# Substitutions in an antibody Fv against a PH domain-containing protein

The site on this PH domain-containing protein poses a problem of mixed chemistry. Its strands and loops place aromatic and aliphatic side chains among charged ones, so a binder must cover nonpolar surface without leaving polar groups unpartnered.

Target sequence: MEQQIEAKLTGTDSTIDGTLEPIAYGNFTKAYEFKSVDGTLHLIIAQEADGGWIRLTGTEPYLSSWIDELAAQVG

Starting Fv: VH: QVQLVQSGAEVKKPGASVKVSCKASGYTFTRSFFVWVRQAPGQGLEWMGDLLGSDGQTFYSENFKGRVTMTRDTSTSTVYMELSSLRSEDTAVYYCARTDVDYLNRLHWGQGTLVTVSS VL: DIQMTQSPSSLSASVGDRVTITCQASQDIFGFVSWYQQKPGKAPKLLIYYADNLEDGVPSRFSGSGSGQDYTLTISSLQPEDFATYYCLQEYRPPYTFGQGTKLEIK

Predicted structure:
Amino acid sequence: MEQQIEAKLTGTDSTIDGTLEPIAYGNFTKAYEFKSVDGTLHLIIAQEADGGWIRLTGTEPYLSSWIDELAAQVG
Amino acid sequence: QVQLVQSGAEVKKPGASVKVSCKASGYTFTRSFFVWVRQAPGQGLEWMGDLLGSDGQTFYSENFKGRVTMTRDTSTSTVYMELSSLRSEDTAVYYCARTDVDYLNRLHWGQGTLVTVSS
Amino acid sequence: DIQMTQSPSSLSASVGDRVTITCQASQDIFGFVSWYQQKPGKAPKLLIYYADNLEDGVPSRFSGSGSGQDYTLTISSLQPEDFATYYCLQEYRPPYTFGQGTKLEIK
Repeated sequence: MEQQIEAKLTGTDSTIDGTLEPIAYGNFTKAYEFKSVDGTLHLIIAQEADGGWIRLTGTEPYLSSWIDELAAQVG
Repeated sequence: QVQLVQSGAEVKKPGASVKVSCKASGYTFTRSFFVWVRQAPGQGLEWMGDLLGSDGQTFYSENFKGRVTMTRDTSTSTVYMELSSLRSEDTAVYYCARTDVDYLNRLHWGQGTLVTVSS
Repeated sequence: DIQMTQSPSSLSASVGDRVTITCQASQDIFGFVSWYQQKPGKAPKLLIYYADNLEDGVPSRFSGSGSGQDYTLTISSLQPEDFATYYCLQEYRPPYTFGQGTKLEIK
């Protein structure tokens, strides 16, 4: 769970490539930091107690579907 | 229409506890991230901890861990901060603040609650 | 923990002056900084979020800038109502931390 992984998001015109790294964030059991390779997109996501995922902070604007895409890639 | 309304000023003796309430009106409570901040007279802002409205998860400052408890009541859209074992240096204005979990880093603040700790 | 060092601690300026206040983080915070204005006896009021986004209803003379560890709040032409204390807040990682404040006084 310490290792970052390669991750991809679906962009409007192309794939957004980046890395997804597990992080400690408050008392969340699971939290991850996504950074795109080109430096334009930065998202921190965490899993709530019911298993749903939320964005805690990051680049604006963002697509809510990206949270779901990242969640699928950490599993 | 949206607002955070805090309970009134309190005077306490050293060793007592205080519980401050913060009612969030006009917000979706389960989409709210609440923060408690205090400000001693003439001093800066000090973060005490936070609470996630959706599941009640908390994270406390090490400076207050063991003396602070933050809770919520979703049926009344209210968050609470309780500080125990009060000391004179706990005299401060206590603020609640809220941001939407999806629109980050945009804290809007309650009016503050003065807590005075004196013998 | 991420430390926020705000400068100057206090500043005297005249109406019409351009004012610059800085915050330096102890590590990269990737623009996750907000700026607040506080007048005596009042709650802080949000001015700038995510480094450079102006909050609705805040006058356009306020602007934010910076990246990495170094962030700046600028007031382009100071008005009488701008005399207040200003705080930065980092929101990258908990514990969230404030700068110590900058008191802006009339000269």

Binder residues carry the prefix VH or VL, and all others belong to the target. Numbering is sequential along each chain and follows no antibody scheme. All structures and changes in binding come from computation, not experiment. Each variant is built on the best design so far, called the baseline.

## 1. VH S54G + VL Y50F

As a variant of the starting baseline, VH S54G + VL Y50F is predicted to be an equally effective binder. Glycine gives up the hydrogen bond from VH S54 to target E48, while VL F50 keeps the tyrosine's packing against T59 and adds G58. Neither hydroxyl appears essential, and the baseline stands.

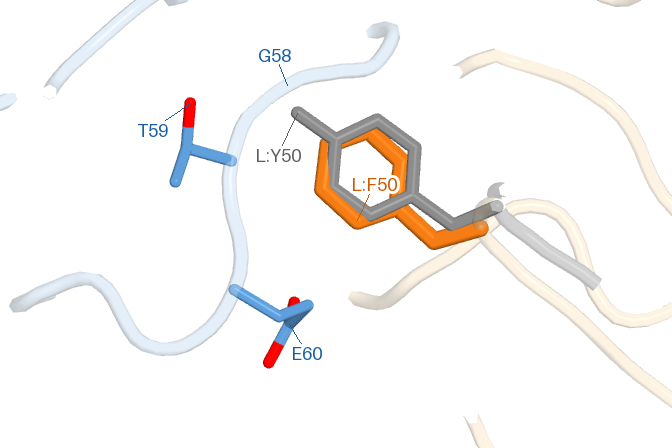
VL Y50F is shown with target G58, T59 and E60, with the old side chain gray, the new one orange and target residues blue. The close-ups each come from a single predicted structure, whose polar contacts are dashed; the discussion ignores those that don't recur across predictions.

## 2. VH V101T + VH L104I

If the binder undergoes VH V101T + VH L104I, its complex is expected to form about as readily. VH V101 only grazes target R55 and L56, and threonine finds no lasting partner. VH I104 rests against T57, which leucine merely brushes, but VH Q57 loses its hydrogen bond to the F28 backbone. These changes may offset each other, and neither substitution is kept.

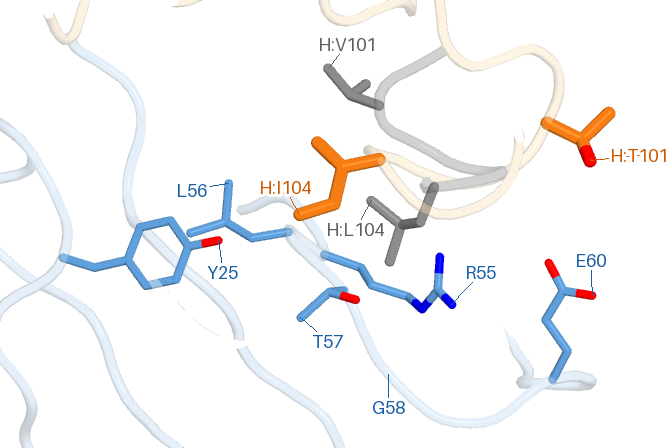
VH L104I and VH V101T are shown with target Y25, R55, L56, T57, G58 and E60.

## 3. VH D55Y + VH D102V

The VH D55Y + VH D102V variant may well bind less tightly than the baseline, according to the prediction, and is dropped. VH D55 sits near the like charge of target E48 but hydrogen-bonds to the A49 backbone, while VH D102 bonds to Y62 and, through its backbone, to R55. The variant cannot be placed reliably, so the cost of removing either carboxylate is uncertain.

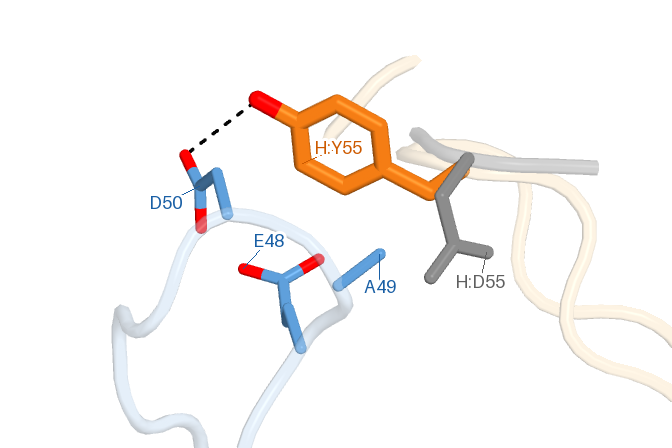
VH D55Y is shown with target E48, A49 and D50.

## 4. VH L104Y + VL Y92K

As a variant of the baseline, VH L104Y + VL Y92K is a much weaker predicted binder and is discarded. VL Y92 hydrogen-bonds to target E33 and lies against E33 and I44, whereas VH L104 makes only glancing contacts. No dependable structure emerges. Lysine could in principle pair with E33 but may be a poor replacement for the ring, and the added bulk of VH Y104 could also contribute.

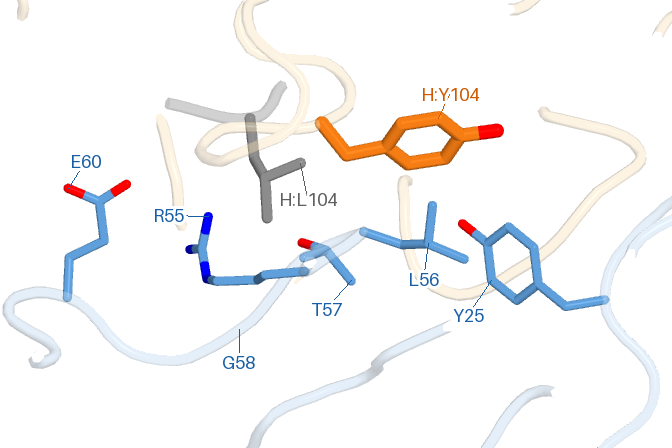
VH L104Y is shown with target Y25, R55, L56, T57, G58 and E60.

## 5. VH Q57S + VL Y92N

With VH Q57S + VL Y92N, the complex is expected to form far less readily, so the baseline remains. VH Q57 lies against target N27 and F28 and bonds to the F28 backbone, while VL Y92 spans E33 and I44. Both replacements are shorter and may fail to reach these partners, although the variant's geometry is unresolved.

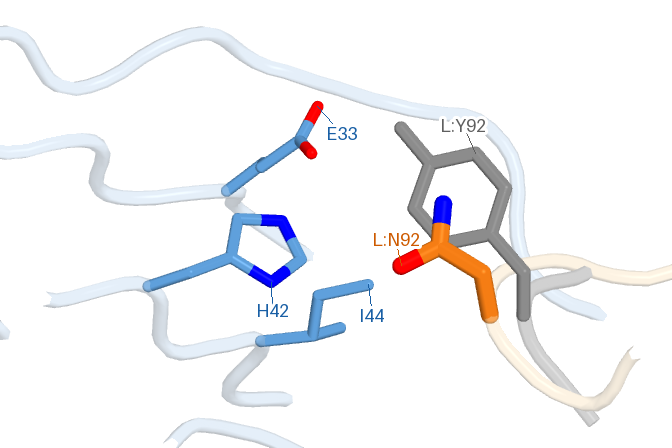
VL Y92N is shown with target E33, H42 and I44.

## 6. VH N105T + VL E91S

As modelled, the VH N105T + VL E91S variant may well bind as tightly as the baseline. VH N105 skims target T57, and threonine holds no steady contact. VL residue 91 stays at the fringe of Y25 and T57 as either glutamate or serine. Such marginal contacts fit the neutral result, and the pair is not adopted.

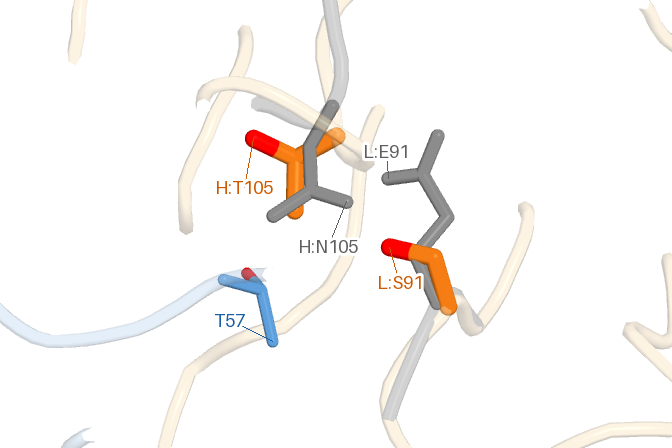
VL E91S and VH N105T are shown with target T57.

## 7. VH F59Y + VH L104F

VH F59Y + VH L104F is computed to be about as effective a binder as the baseline. VH Y59 covers target G26 just as phenylalanine does, with no new bond from its hydroxyl. VH F104 turns leucine's loose contacts into packing against T57. As with isoleucine, that packing brings no evident benefit, and the baseline is unchanged.

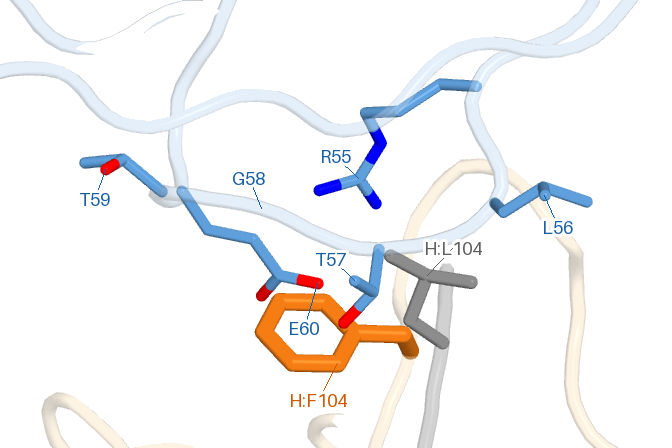
VH L104F is shown with target R55 through E60.

## 8. VH F59W + VH L104R

If the binder undergoes VH F59W + VH L104R, its complex is predicted to form far more readily, and this variant becomes the baseline. The larger ring of VH W59 covers target F28 as well as G26. Where leucine scarcely reaches the target, VH R104 lies along L56 and T57, hydrogen-bonds to the L56 backbone and uses its own backbone to bond to E60.

Nearby, VH F33 gains packing against L56, VH V101 gains a backbone hydrogen bond to R55, and VH Q57 shifts its hydrogen bond from the F28 backbone to N27. Broader aromatic coverage and a long hydrogen-bond donor plausibly both help, but their contributions cannot be separated.

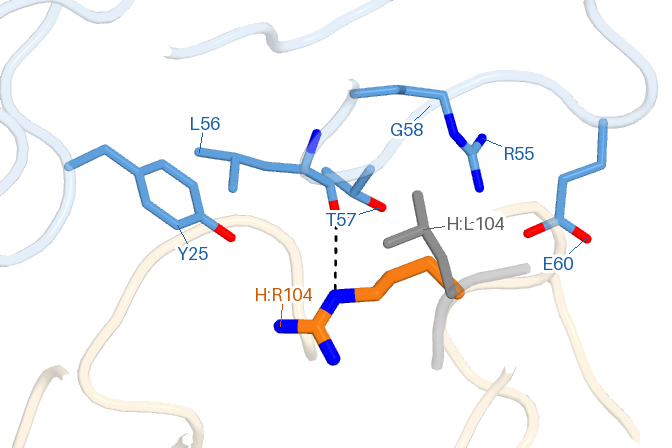
VH L104R is shown with target Y25, R55, L56, T57, G58 and E60.

## 9. VH D55Y + VL Y96V

The VH D55Y + VL Y96V variant is modelled as binding far less tightly than the baseline and is set aside. It removes the aspartate that bonds to the target A49 backbone and the tyrosine that both packs against and hydrogen-bonds to Y25. No reliable arrangement is found. Valine cannot supply a hydroxyl, but VH D55Y, now present in two weaker variants, may share the blame.

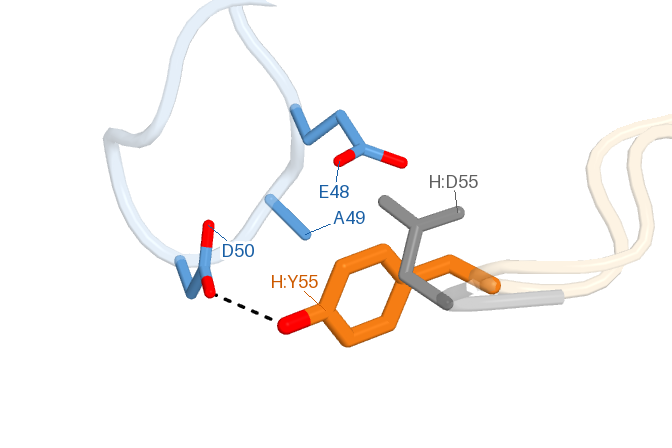
VH D55Y is shown beside target E48, A49 and D50.

## 10. VH F33L + VL Y92K

Relative to the baseline, VH F33L + VL Y92K is a much weaker predicted binder and is not kept. Two interface rings are removed: VH F33 from target L56, and VL Y92 from E33 and I44. The new contacts are uncertain. A third large loss involving VL Y92 suggests that this tyrosine matters, although each comes with another substitution.

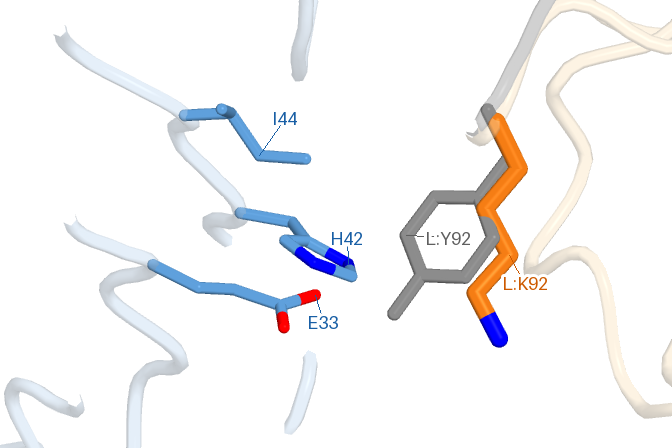
VL Y92K, laid onto the earlier design's pose, is shown with target E33, H42 and I44.

## 11. VH D55S + VH T99S

With VH D55S + VH T99S, the complex is expected to form more readily, and both substitutions are carried forward. VH S55 gives up the aspartate's bond to the target A49 backbone and instead hydrogen-bonds to E48. Replacing charge repulsion with a hydrogen bond is the likeliest explanation. VH residue 99 has no steady target contact in either form, though an indirect effect remains possible.

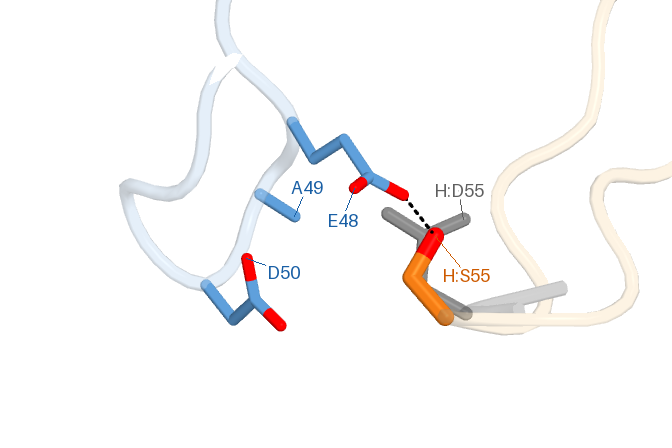
VH D55S is shown with target E48, A49 and D50.

## 12. VH Q57R + VL E91L

By prediction, the VH Q57R + VL E91L variant may well bind as tightly as the baseline, which is retained. VH R57 keeps glutamine's packing against target F28 and adds hydrogen bonds to N27 and a salt bridge to E48. VL residue 91 remains peripheral. Elsewhere, VH Y103 gains packing against E60, but VH R104 loses its bond to the L56 backbone and VL F32 its packing against T57, so gains and losses may cancel.

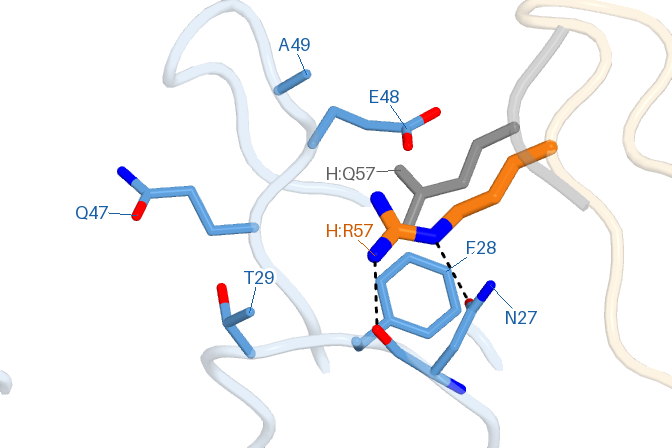
VH Q57R is shown with target N27, F28, T29, Q47, E48 and A49.

## 13. VH Y103G + VL Y96M

As a variant of the baseline, VH Y103G + VL Y96M is computed to be a weaker binder and is dropped. VH Y103 only brushes target R55 and E60. Glycine gains a backbone bond to E60, while VH R104 loses its own and bonds to Y25. VL M96 hardly reaches Y25, forfeiting tyrosine's packing and hydrogen bond. VL R93 also loses packing against Y25, as does VL F32 against T57. A looser hold around Y25 is a plausible cause.

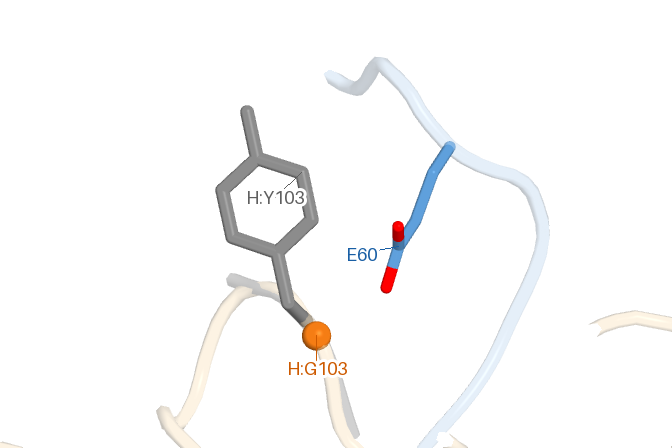
VH Y103G is shown with target E60.

## 14. VL Y49H + VL E91L

If the binder undergoes VL Y49H + VL E91L, its complex is predicted to form more readily, and the pair joins the baseline. Before and after, VL framework residue 49 just grazes target E60, and VL residue 91 skims Y25 and T57. The contacts do not explain the gain. VL E91L also occurs in the neutral variant 12, so it cannot simply be given the credit.

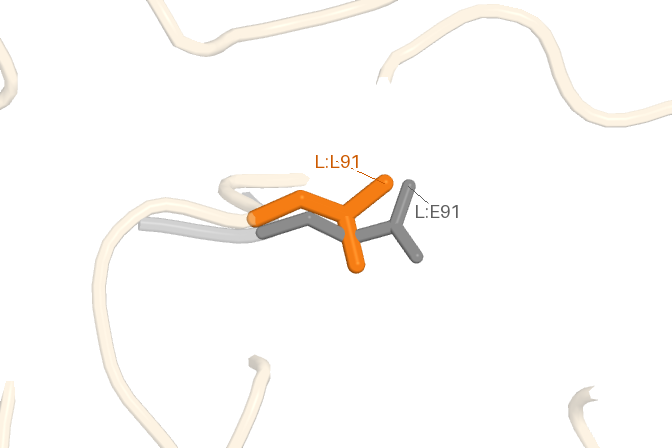
VL E91L is shown, with no target residue close enough to be drawn.

## 15. VH Q57W + VL L91S

As modelled, the VH Q57W + VL L91S variant may well bind far less tightly than the baseline, and it is discarded. VH W57 lies against target N27 and F28 but lacks glutamine's hydrogen bond to N27. VH L52 loses its packing against I54, VH S55 loses its bond to E48, and the backbone bond to R55 passes from VH V101 to VH D102. The bulky indole may displace its loop. VL S91 is as peripheral as leucine, though it could act indirectly.

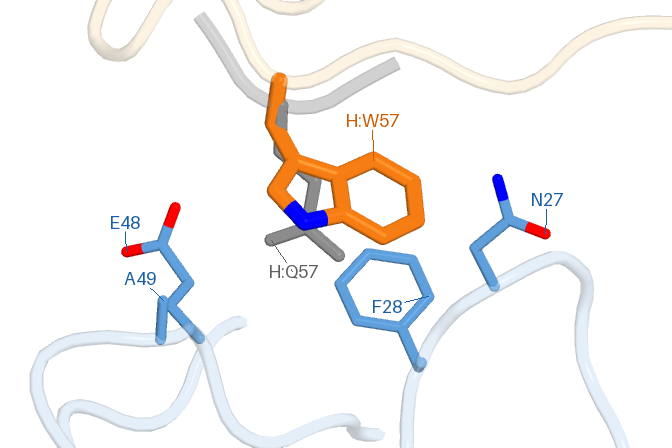
VH Q57W is shown with target N27, F28, E48 and A49.

## The final design and the target's preferences

The best design is variant 14, which is predicted to bind far more strongly than the starting Fv. It carries VH D55S + VH F59W + VH T99S + VH L104R + VL Y49H + VL E91L.

Final Fv: VH: QVQLVQSGAEVKKPGASVKVSCKASGYTFTRSFFVWVRQAPGQGLEWMGDLLGSSGQTWYSENFKGRVTMTRDTSTSTVYMELSSLRSEDTAVYYCARSDVDYRNRLHWGQGTLVTVSS VL: DIQMTQSPSSLSASVGDRVTITCQASQDIFGFVSWYQQKPGKAPKLLIHYADNLEDGVPSRFSGSGSGQDYTLTISSLQPEDFATYYCLQLYRPPYTFGQGTKLEIK

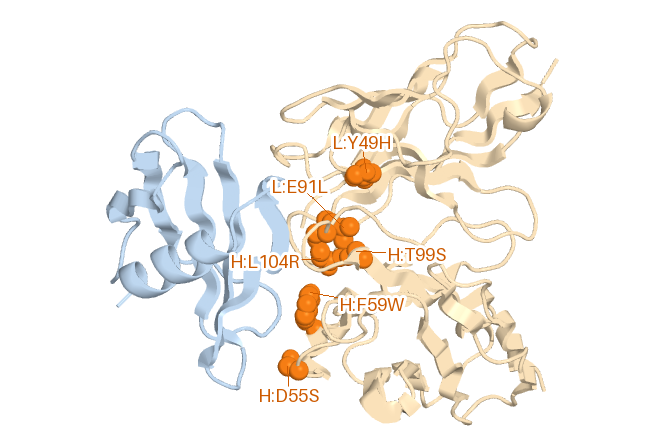
The final complex is shown with the target pale blue, the binder pale orange and side chains that differ from the start as orange spheres.

On VL, the predictions favor aromatic side chains that also hydrogen-bond: VL Y92 at target E33 and I44, and VL Y96 at Y25. Every variant replacing either fares worse, though always alongside a second substitution. The salt bridge from VL R93 to E33 and the packing of VL F30 and VL F32 around H42 complete this side, but are untested.

On VH, they favor a broad ring at position 59 over target G26 and F28, together with arginine at 104 to reach the L56 backbone. A small neutral donor at VH 55 appears to suit E48, and a long polar side chain at VH 57, glutamine or arginine, suits N27 and F28.

The predictions argue against aspartate or tyrosine at VH 55, serine or tryptophan at VH 57, and removal of VH F33 or VH D102, all on the evidence of paired substitutions. They favor new contacts that leave the surrounding packing and polar network largely intact.